Client: The target is the head-tail adaptor protein from an unclassified Aureimonas.

Target sequence: MSLIASKLVHRITIERANQTADRYGAMIETWAPLASVRAEIVEERHQRENEDEREIDASNIVLRARRLPGLSLSDRVTLAGQTFAIVSFAPTEDRRGVEITCEVRA

Starting minibinder: SVFEKYKGRVIYLRDGDTYFAFDFEDEQALVVNISADEKRRFYIDVEDALEKYSGLWNRYERGKNEISEEEFEEALKKVQ

Here is the predicted structure of the unmutated complex.
């Protein structure tokens, strides 16, 4: 399926972590924006896990956006205030965009 | 509309240590900062970039701040 611009209606932010040392040598992790783009939500799933009588809600989301060269599996995605880890990504079939498979962490 | 006026073009601009490629074909902008303290690149949809950098865009339309693709690519090579 190709990228369809009119379907890119959800704003996402992609961030990359940097590690820096403070003046005392302690390593700190900071997140900086890598992209602020619009995306299509191709698929969204909520899984329920009933262990020890509690529910664990894990969300898997597939996003489609314009090309984003240099993405890494260590980058993270924020959509509607929710942060997702990137599980995988691949070019769209027409290579005009990228499909990003994401998983939320509780 | 600005998208019709610039259809199929890429406009390269510079503002200090920040370099811009507004790509109206892909409808995405690439922003590159080469300052000594913050070397990075950042993608943003071109419609959002036009709003966020409206002052820069207005200066461009008055004949200022435009650079060549070569100058932009040289800046891009400085970031990882």
């Amino acid at each position: 399926m190709s990228l369809i611009a009119s379907k890119l209606v959800h704003r996402i932010t992609i961030e990359r972590a940097n590690q820096t040392a403070d003046r005392y040598g302690a390593m700190i992790e900071t997140w900086a924006p890598l992209a602020s783009v619009r995306a299509e939500i191709v698929e969204e799933r909520h899984q329920r896990e009933n262990e020890d009588e509690r529910e664990i809600d894990a969300s898997n989301i597939v996003l489609r956006a314009r090309r984003l060269p240099g993405l890494s599996l260590s980058d993270r995605v924020t959509l509607a205030g929710q942060t997702f880890a990137i599980v995988s990504f691949a070019p769209t079939e027409d290579r005009r965009g990228v499909e990003i498979t994401c998983e939320v962490r509780a | 509309s600005v998208f019709e006026k610039y259809k199929g073009r890429v406009i390269y601009l510079r503002d200090g240590d920040t370099y811009f490629a507004f790509d109206f074909e892909d409808e995405q902008a690439l922003v590159v900062n080469i300052s000594a303290d913050e070397k990075r690149r950042f993608y943003i949809d071109v419609e959002d970039a036009l709003e966020k950098y409206s002052g820069l865009w207005n200066r461009y339309e008055r004949g200022k701040n435009e650079i060549s693709e070569e100058e932009f690519e040289e800046a891009l090579k400085k970031v990882q």

Consultant: Every structure and binding outcome here is predicted, not measured.

Client: Is it correct to say that the binder's Q28R variant outperforms the starting design?

Consultant: Incorrect; it is predicted to underperform. Q28, in the binder's third strand, rests against target R66. With arginine there, no reliable bound arrangement emerges, possibly because the two positive charges repel.

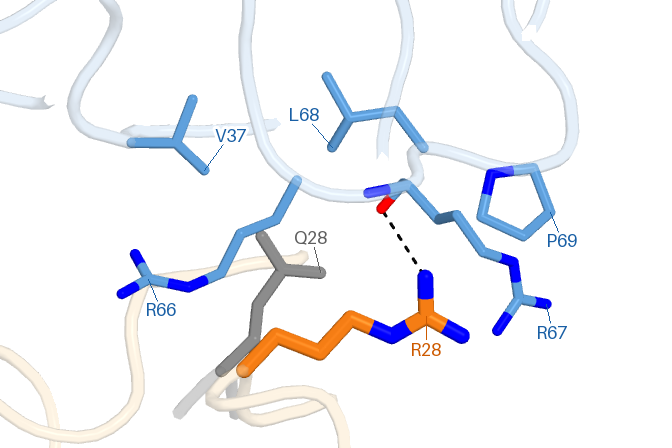
Q28R near target R66, R67 and L68, with the old side chain gray, the new one orange and target residues blue. These views use one predicted model apiece and draw its polar contacts as dashes; the text goes by what most predictions agree on, which may be fewer bonds.

Client: Would R40E bind less well than the incumbent, our best design so far?

Consultant: Yes, less well, by prediction. R40, in the binder's fourth strand, only grazes target P33, and the glutamate variant cannot be placed on the target with confidence. So faint a contact doesn't explain the loss.

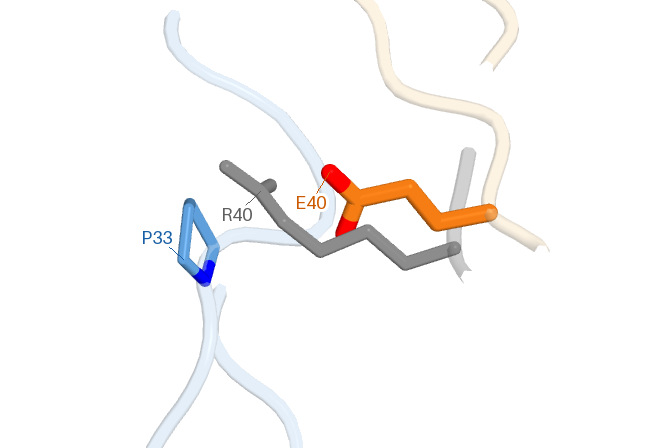
R40E beside target P33.

Client: Verdict on K7E?

Consultant: Predicted neutral, so the incumbent stays. Neither side chain at this loop position keeps hold of the target. Binder Y43 loses its contact with target A35, at no evident cost.

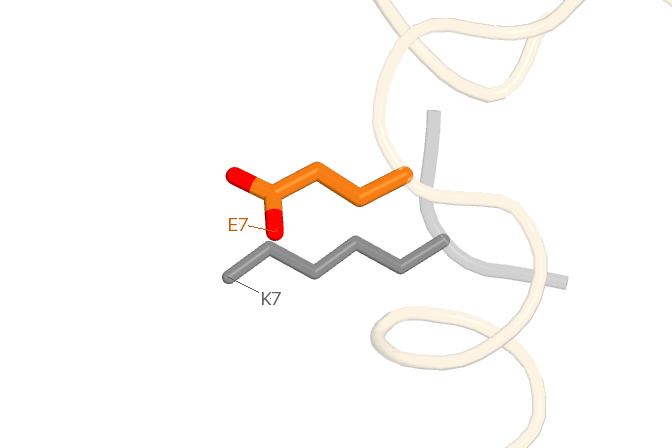
K7E, with no target residue close enough to draw.

Client: Is it correct that E47D outperforms the incumbent?

Consultant: Correct; it is predicted to bind better, and it carries forward. In the binder's second helix, E47 both lies against target R38 and forms a salt bridge with it. Aspartate, one carbon shorter, keeps just the bridge. A less flexible side chain may make that pairing at a lower cost in lost motion.

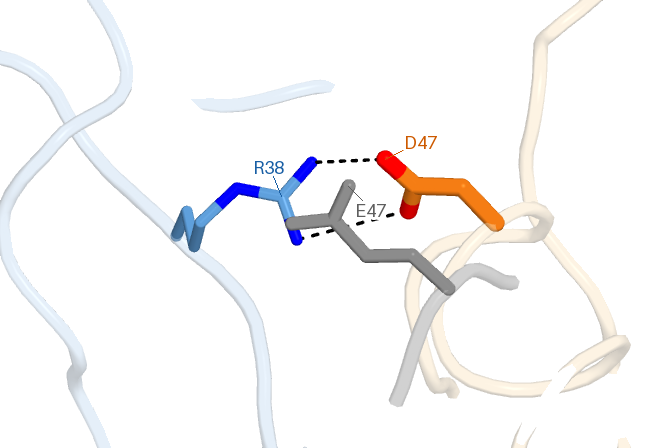
E47D beside target R38.

Client: Would D48Q bind less well than the incumbent?

Consultant: Yes, far less well in the prediction. From the same helix, D48 forms salt bridges with target R11 and R38. Glutamine merely brushes those arginines and target S36 and V37. A neutral amide apparently cannot stand in for a negative charge shared between arginines.

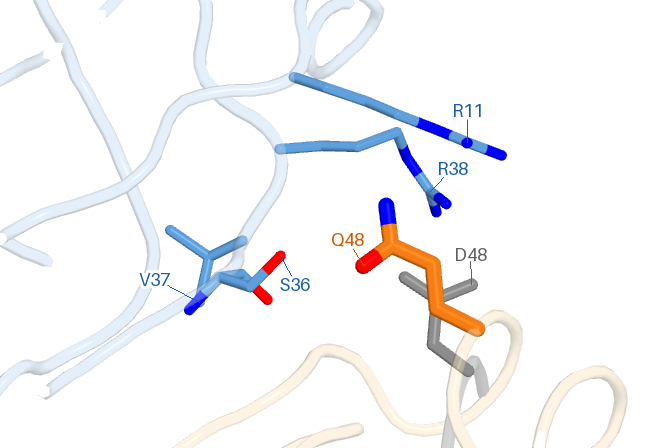
D48Q with target R11, S36, V37 and R38.

Client: Verdict on D26Q?

Consultant: Detrimental, as modelled. The binder's loop residue D26 pairs with target R67, whereas glutamine hardly reaches target R66 or R67. The missing salt bridge is the likely cause.

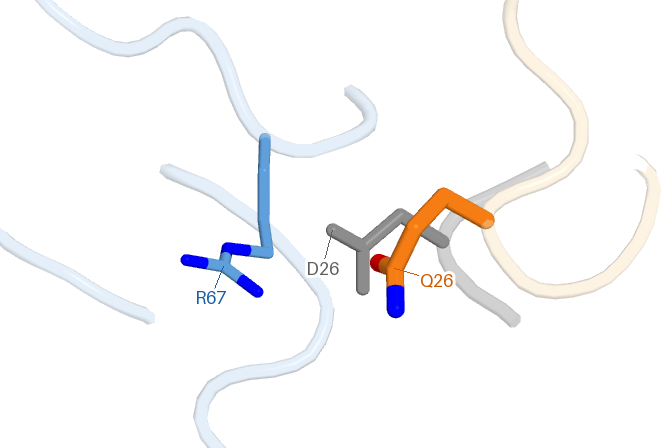
D26Q beside target R67.

Client: Is it correct to say that D45S beats the incumbent?

Consultant: Incorrect; its predicted binding is weaker. D45, in the binder's fourth strand, nestles against target V37 and R38, hydrogen-bonds to the R38 backbone, and forms salt bridges with target R38 and R66. Serine instead makes a backbone-to-backbone hydrogen bond with target S36. Binder D26 gains a backbone hydrogen bond to target R66, and binder Q28 meets target V37, but these additions seem too little to replace the acid.

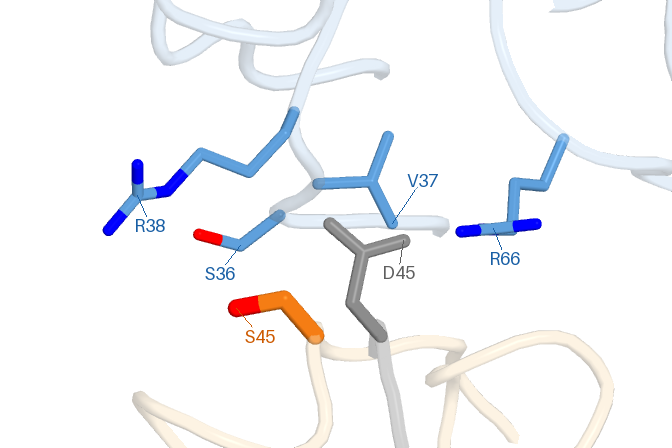
D45S with target S36, V37, R38 and R66.

Client: Would F42L bind less well?

Consultant: No, it is expected to bind far better, and it becomes the incumbent. F42, also in the binder's fourth strand, lies against target L34 and A35. Leucine keeps both and adds target P33. Its smaller, branched side chain may fit this nonpolar stretch more closely than a flat ring does.

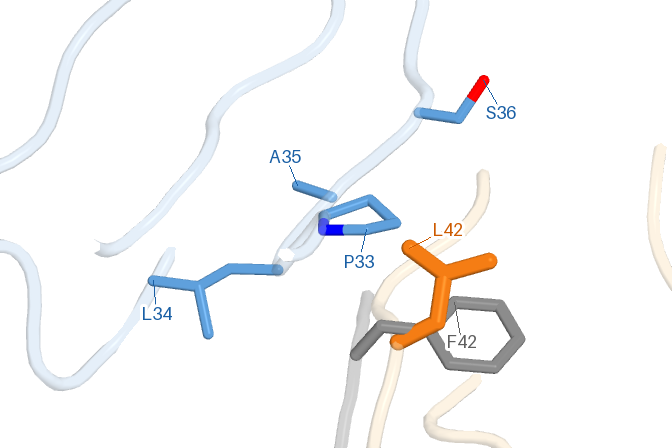
F42L with target P33, L34, A35 and S36.

Client: Verdict on V10T?

Consultant: Neutral in the prediction, and not kept. Neither valine nor threonine makes lasting target contact from the binder's first strand. A salt bridge appears between binder E25 and target R96, without an overall gain.

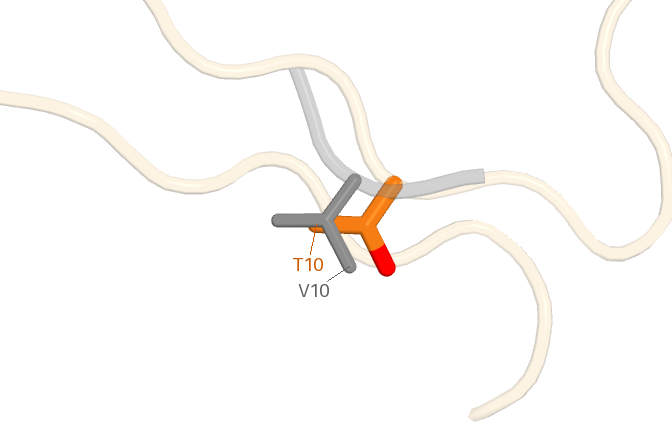
V10T, with no target residue near enough to show.

Client: Is it correct that R41Y outperforms the incumbent?

Consultant: Correct; computed binding improves, and the replacement is kept. R41, in the binder's fourth strand, puts a positive charge near target R16, while tyrosine hydrogen-bonds to that arginine. Trading repulsion for attraction probably explains the gain. Binder E25 also pairs with target R96, although that bridge brought no net benefit in the previous trial.

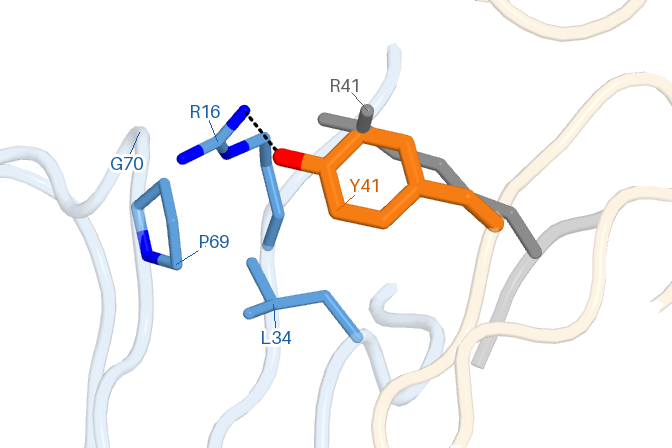
R41Y with target R16, L34, P69 and G70.

Client: Would Y43F bind less well than the incumbent?

Consultant: No, about as well, by prediction, so tyrosine stays. At this fourth-strand position, both residues make backbone-to-backbone hydrogen bonds with target L34 and S36, and both press against target A35, L68 and P69. The hydroxyl looks dispensable.

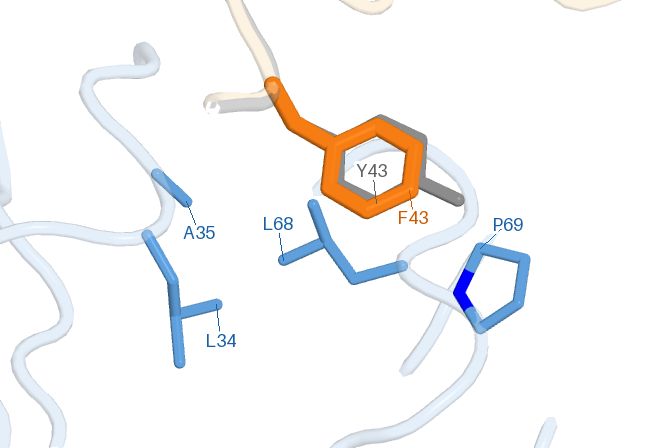
Y43F with target L34, A35, L68 and P69.

Client: Verdict on E27Q?

Consultant: Predicted detrimental. E27, in the binder's third strand, lies along target R66 and forms a salt bridge with it. Glutamine stays against that arginine but offers a hydrogen bond in place of the bridge. Since the shapes are so similar, charge appears to be what matters.

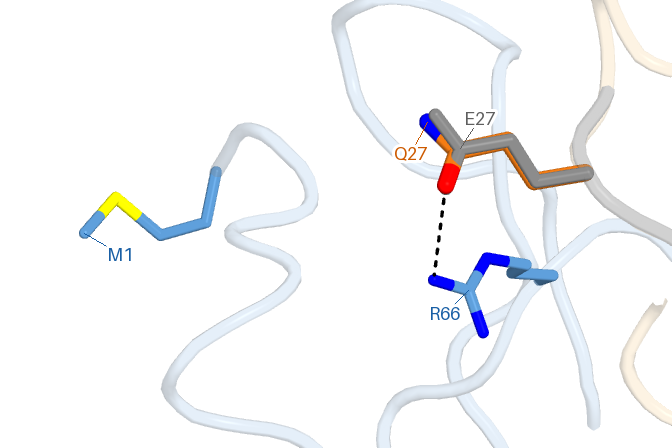
E27Q with target M1 and R66.

Client: Is it correct to say that E27P outperforms the incumbent?

Consultant: Incorrect; it is modelled to underperform. Proline still touches target R66, with a backbone hydrogen bond but no salt bridge. Binder D26 also gains a backbone hydrogen bond to that arginine, yet binder E25, D26 and D45 lose their bridges to target R96, R67 and R66, respectively. The rigid ring may shift the surrounding acids.

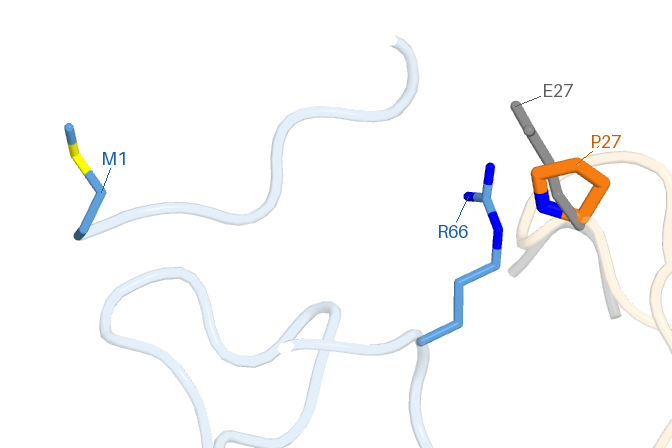
E27P with target M1 and R66.

Client: Would L42K bind less well?

Consultant: Yes, predicted binding is far weaker. Lysine keeps leucine's contacts with target P33, L34 and A35 and adds target S36, while binder Y41 settles against target L34. The extra contact is no help overall, plausibly because lysine brings a positive charge onto a nonpolar patch of an arginine-rich surface.

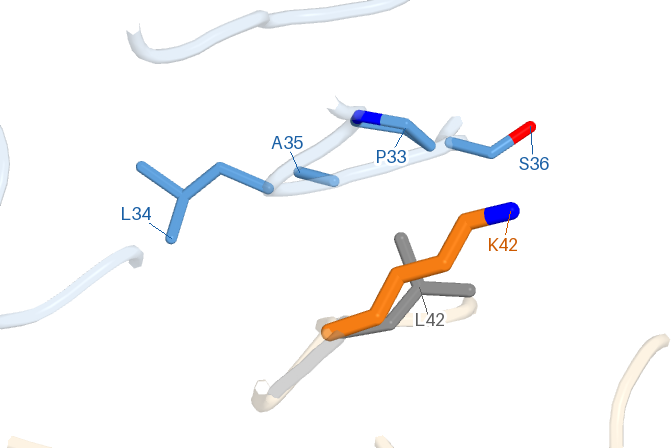
L42K with target P33, L34, A35 and S36.

Client: Verdict on D47L?

Consultant: Strongly detrimental, as computed. The helix position gives up its salt bridge with target R38, and leucine finds no stable partner. Binder D45 also stops resting on target V37 and R38 and loses its hydrogen bond to the latter's backbone. An acid at binder position 47 may therefore help seat its neighbor too.

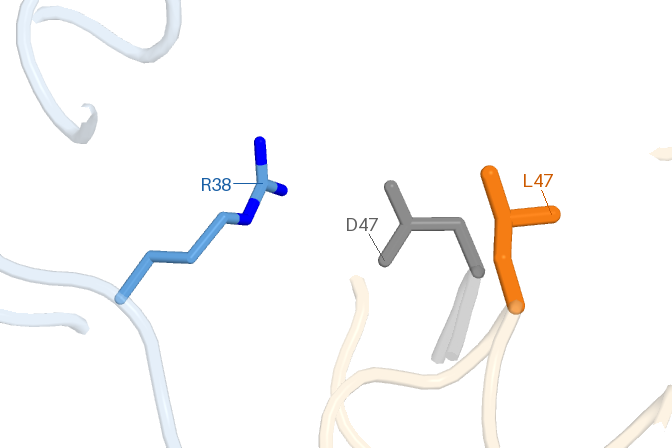
D47L beside target R38.

Client: Is it correct that E25N beats the incumbent?

Consultant: Incorrect; it is predicted to underperform by a wide margin. The binder's loop residue E25 forms a salt bridge with target R96, and asparagine leaves only a backbone hydrogen bond there. Lost negative charge is a plausible cause, though earlier incumbents lack this bridge, so that contact alone doesn't explain the size of the drop.

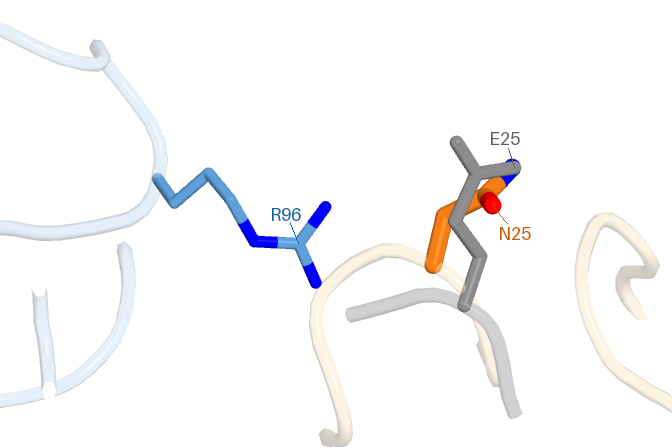
E25N beside target R96.

Client: Would Y43L bind less well than the incumbent?

Consultant: Yes, less well, as modelled. Leucine preserves the backbone hydrogen bonds with target L34 and S36 and the contact with target A35, but no longer reaches target L68 or P69. Binder E25 also loses its bridge to target R96, and binder Y41 its hydrogen bond to target R16. Since phenylalanine is tolerated, the reach of an aromatic ring seems important here.

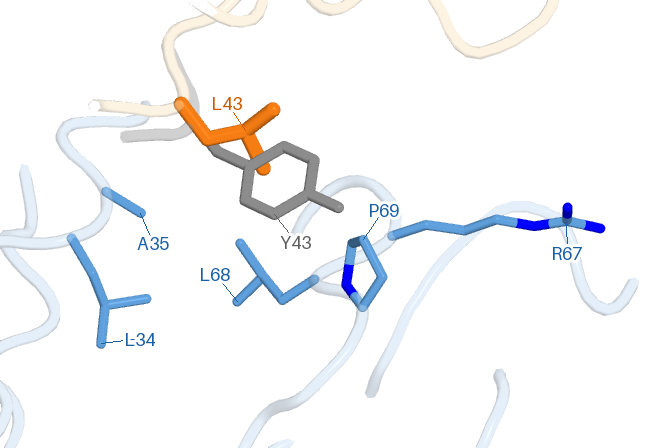
Y43L with target L34, A35, R67, L68 and P69.

Client: Which design comes out best overall?

Consultant: The one carrying E47D, F42L and R41Y. It is predicted to bind far better than the start, and its interface is modelled with confidence.

Final sequence: SVFEKYKGRVIYLRDGDTYFAFDFEDEQALVVNISADEKRYLYIDVDDALEKYSGLWNRYERGKNEISEEEFEEALKKVQ

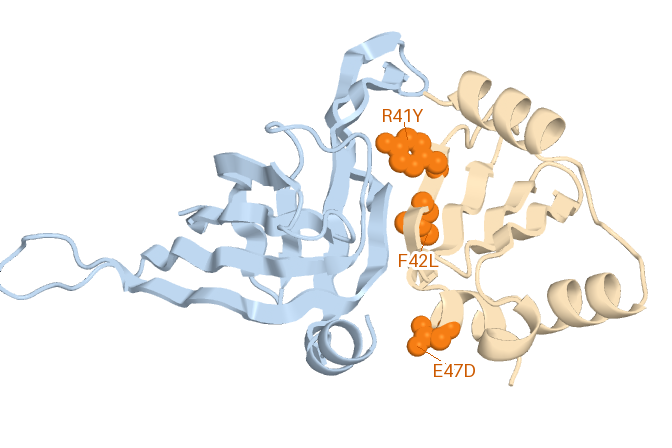
The final complex, with the target pale blue, the binder pale orange and the R41Y, F42L and E47D side chains as orange spheres.

Client: What does this target want from a binder?

Consultant: The predictions favor a strand that pairs with the target's backbone at L34 and S36, with acids around it to meet the target's arginines. On that binder strand, they favor tyrosine over arginine at 41 to hydrogen-bond with target R16, leucine at 42 against target P33 to A35, and either tyrosine or phenylalanine at 43 to reach target L68 and P69.

They also favor negative charge at binder positions 25, 26 and 27, facing target R96, R67 and R66, and at binder 45, 47 and 48, gathered around target R38 and extending to target R66 and R11. At 47, aspartate is preferred to glutamate.

They argue against neutralizing any of those acids, even with a similar amide, against positive charge at binder 28, 41 or 42, and against swapping the ring at 43 for leucine. Glutamate at binder 40 is also disfavored, for no clear reason, while the replacements tried away from the interface, at 7 and 10, make little predicted difference.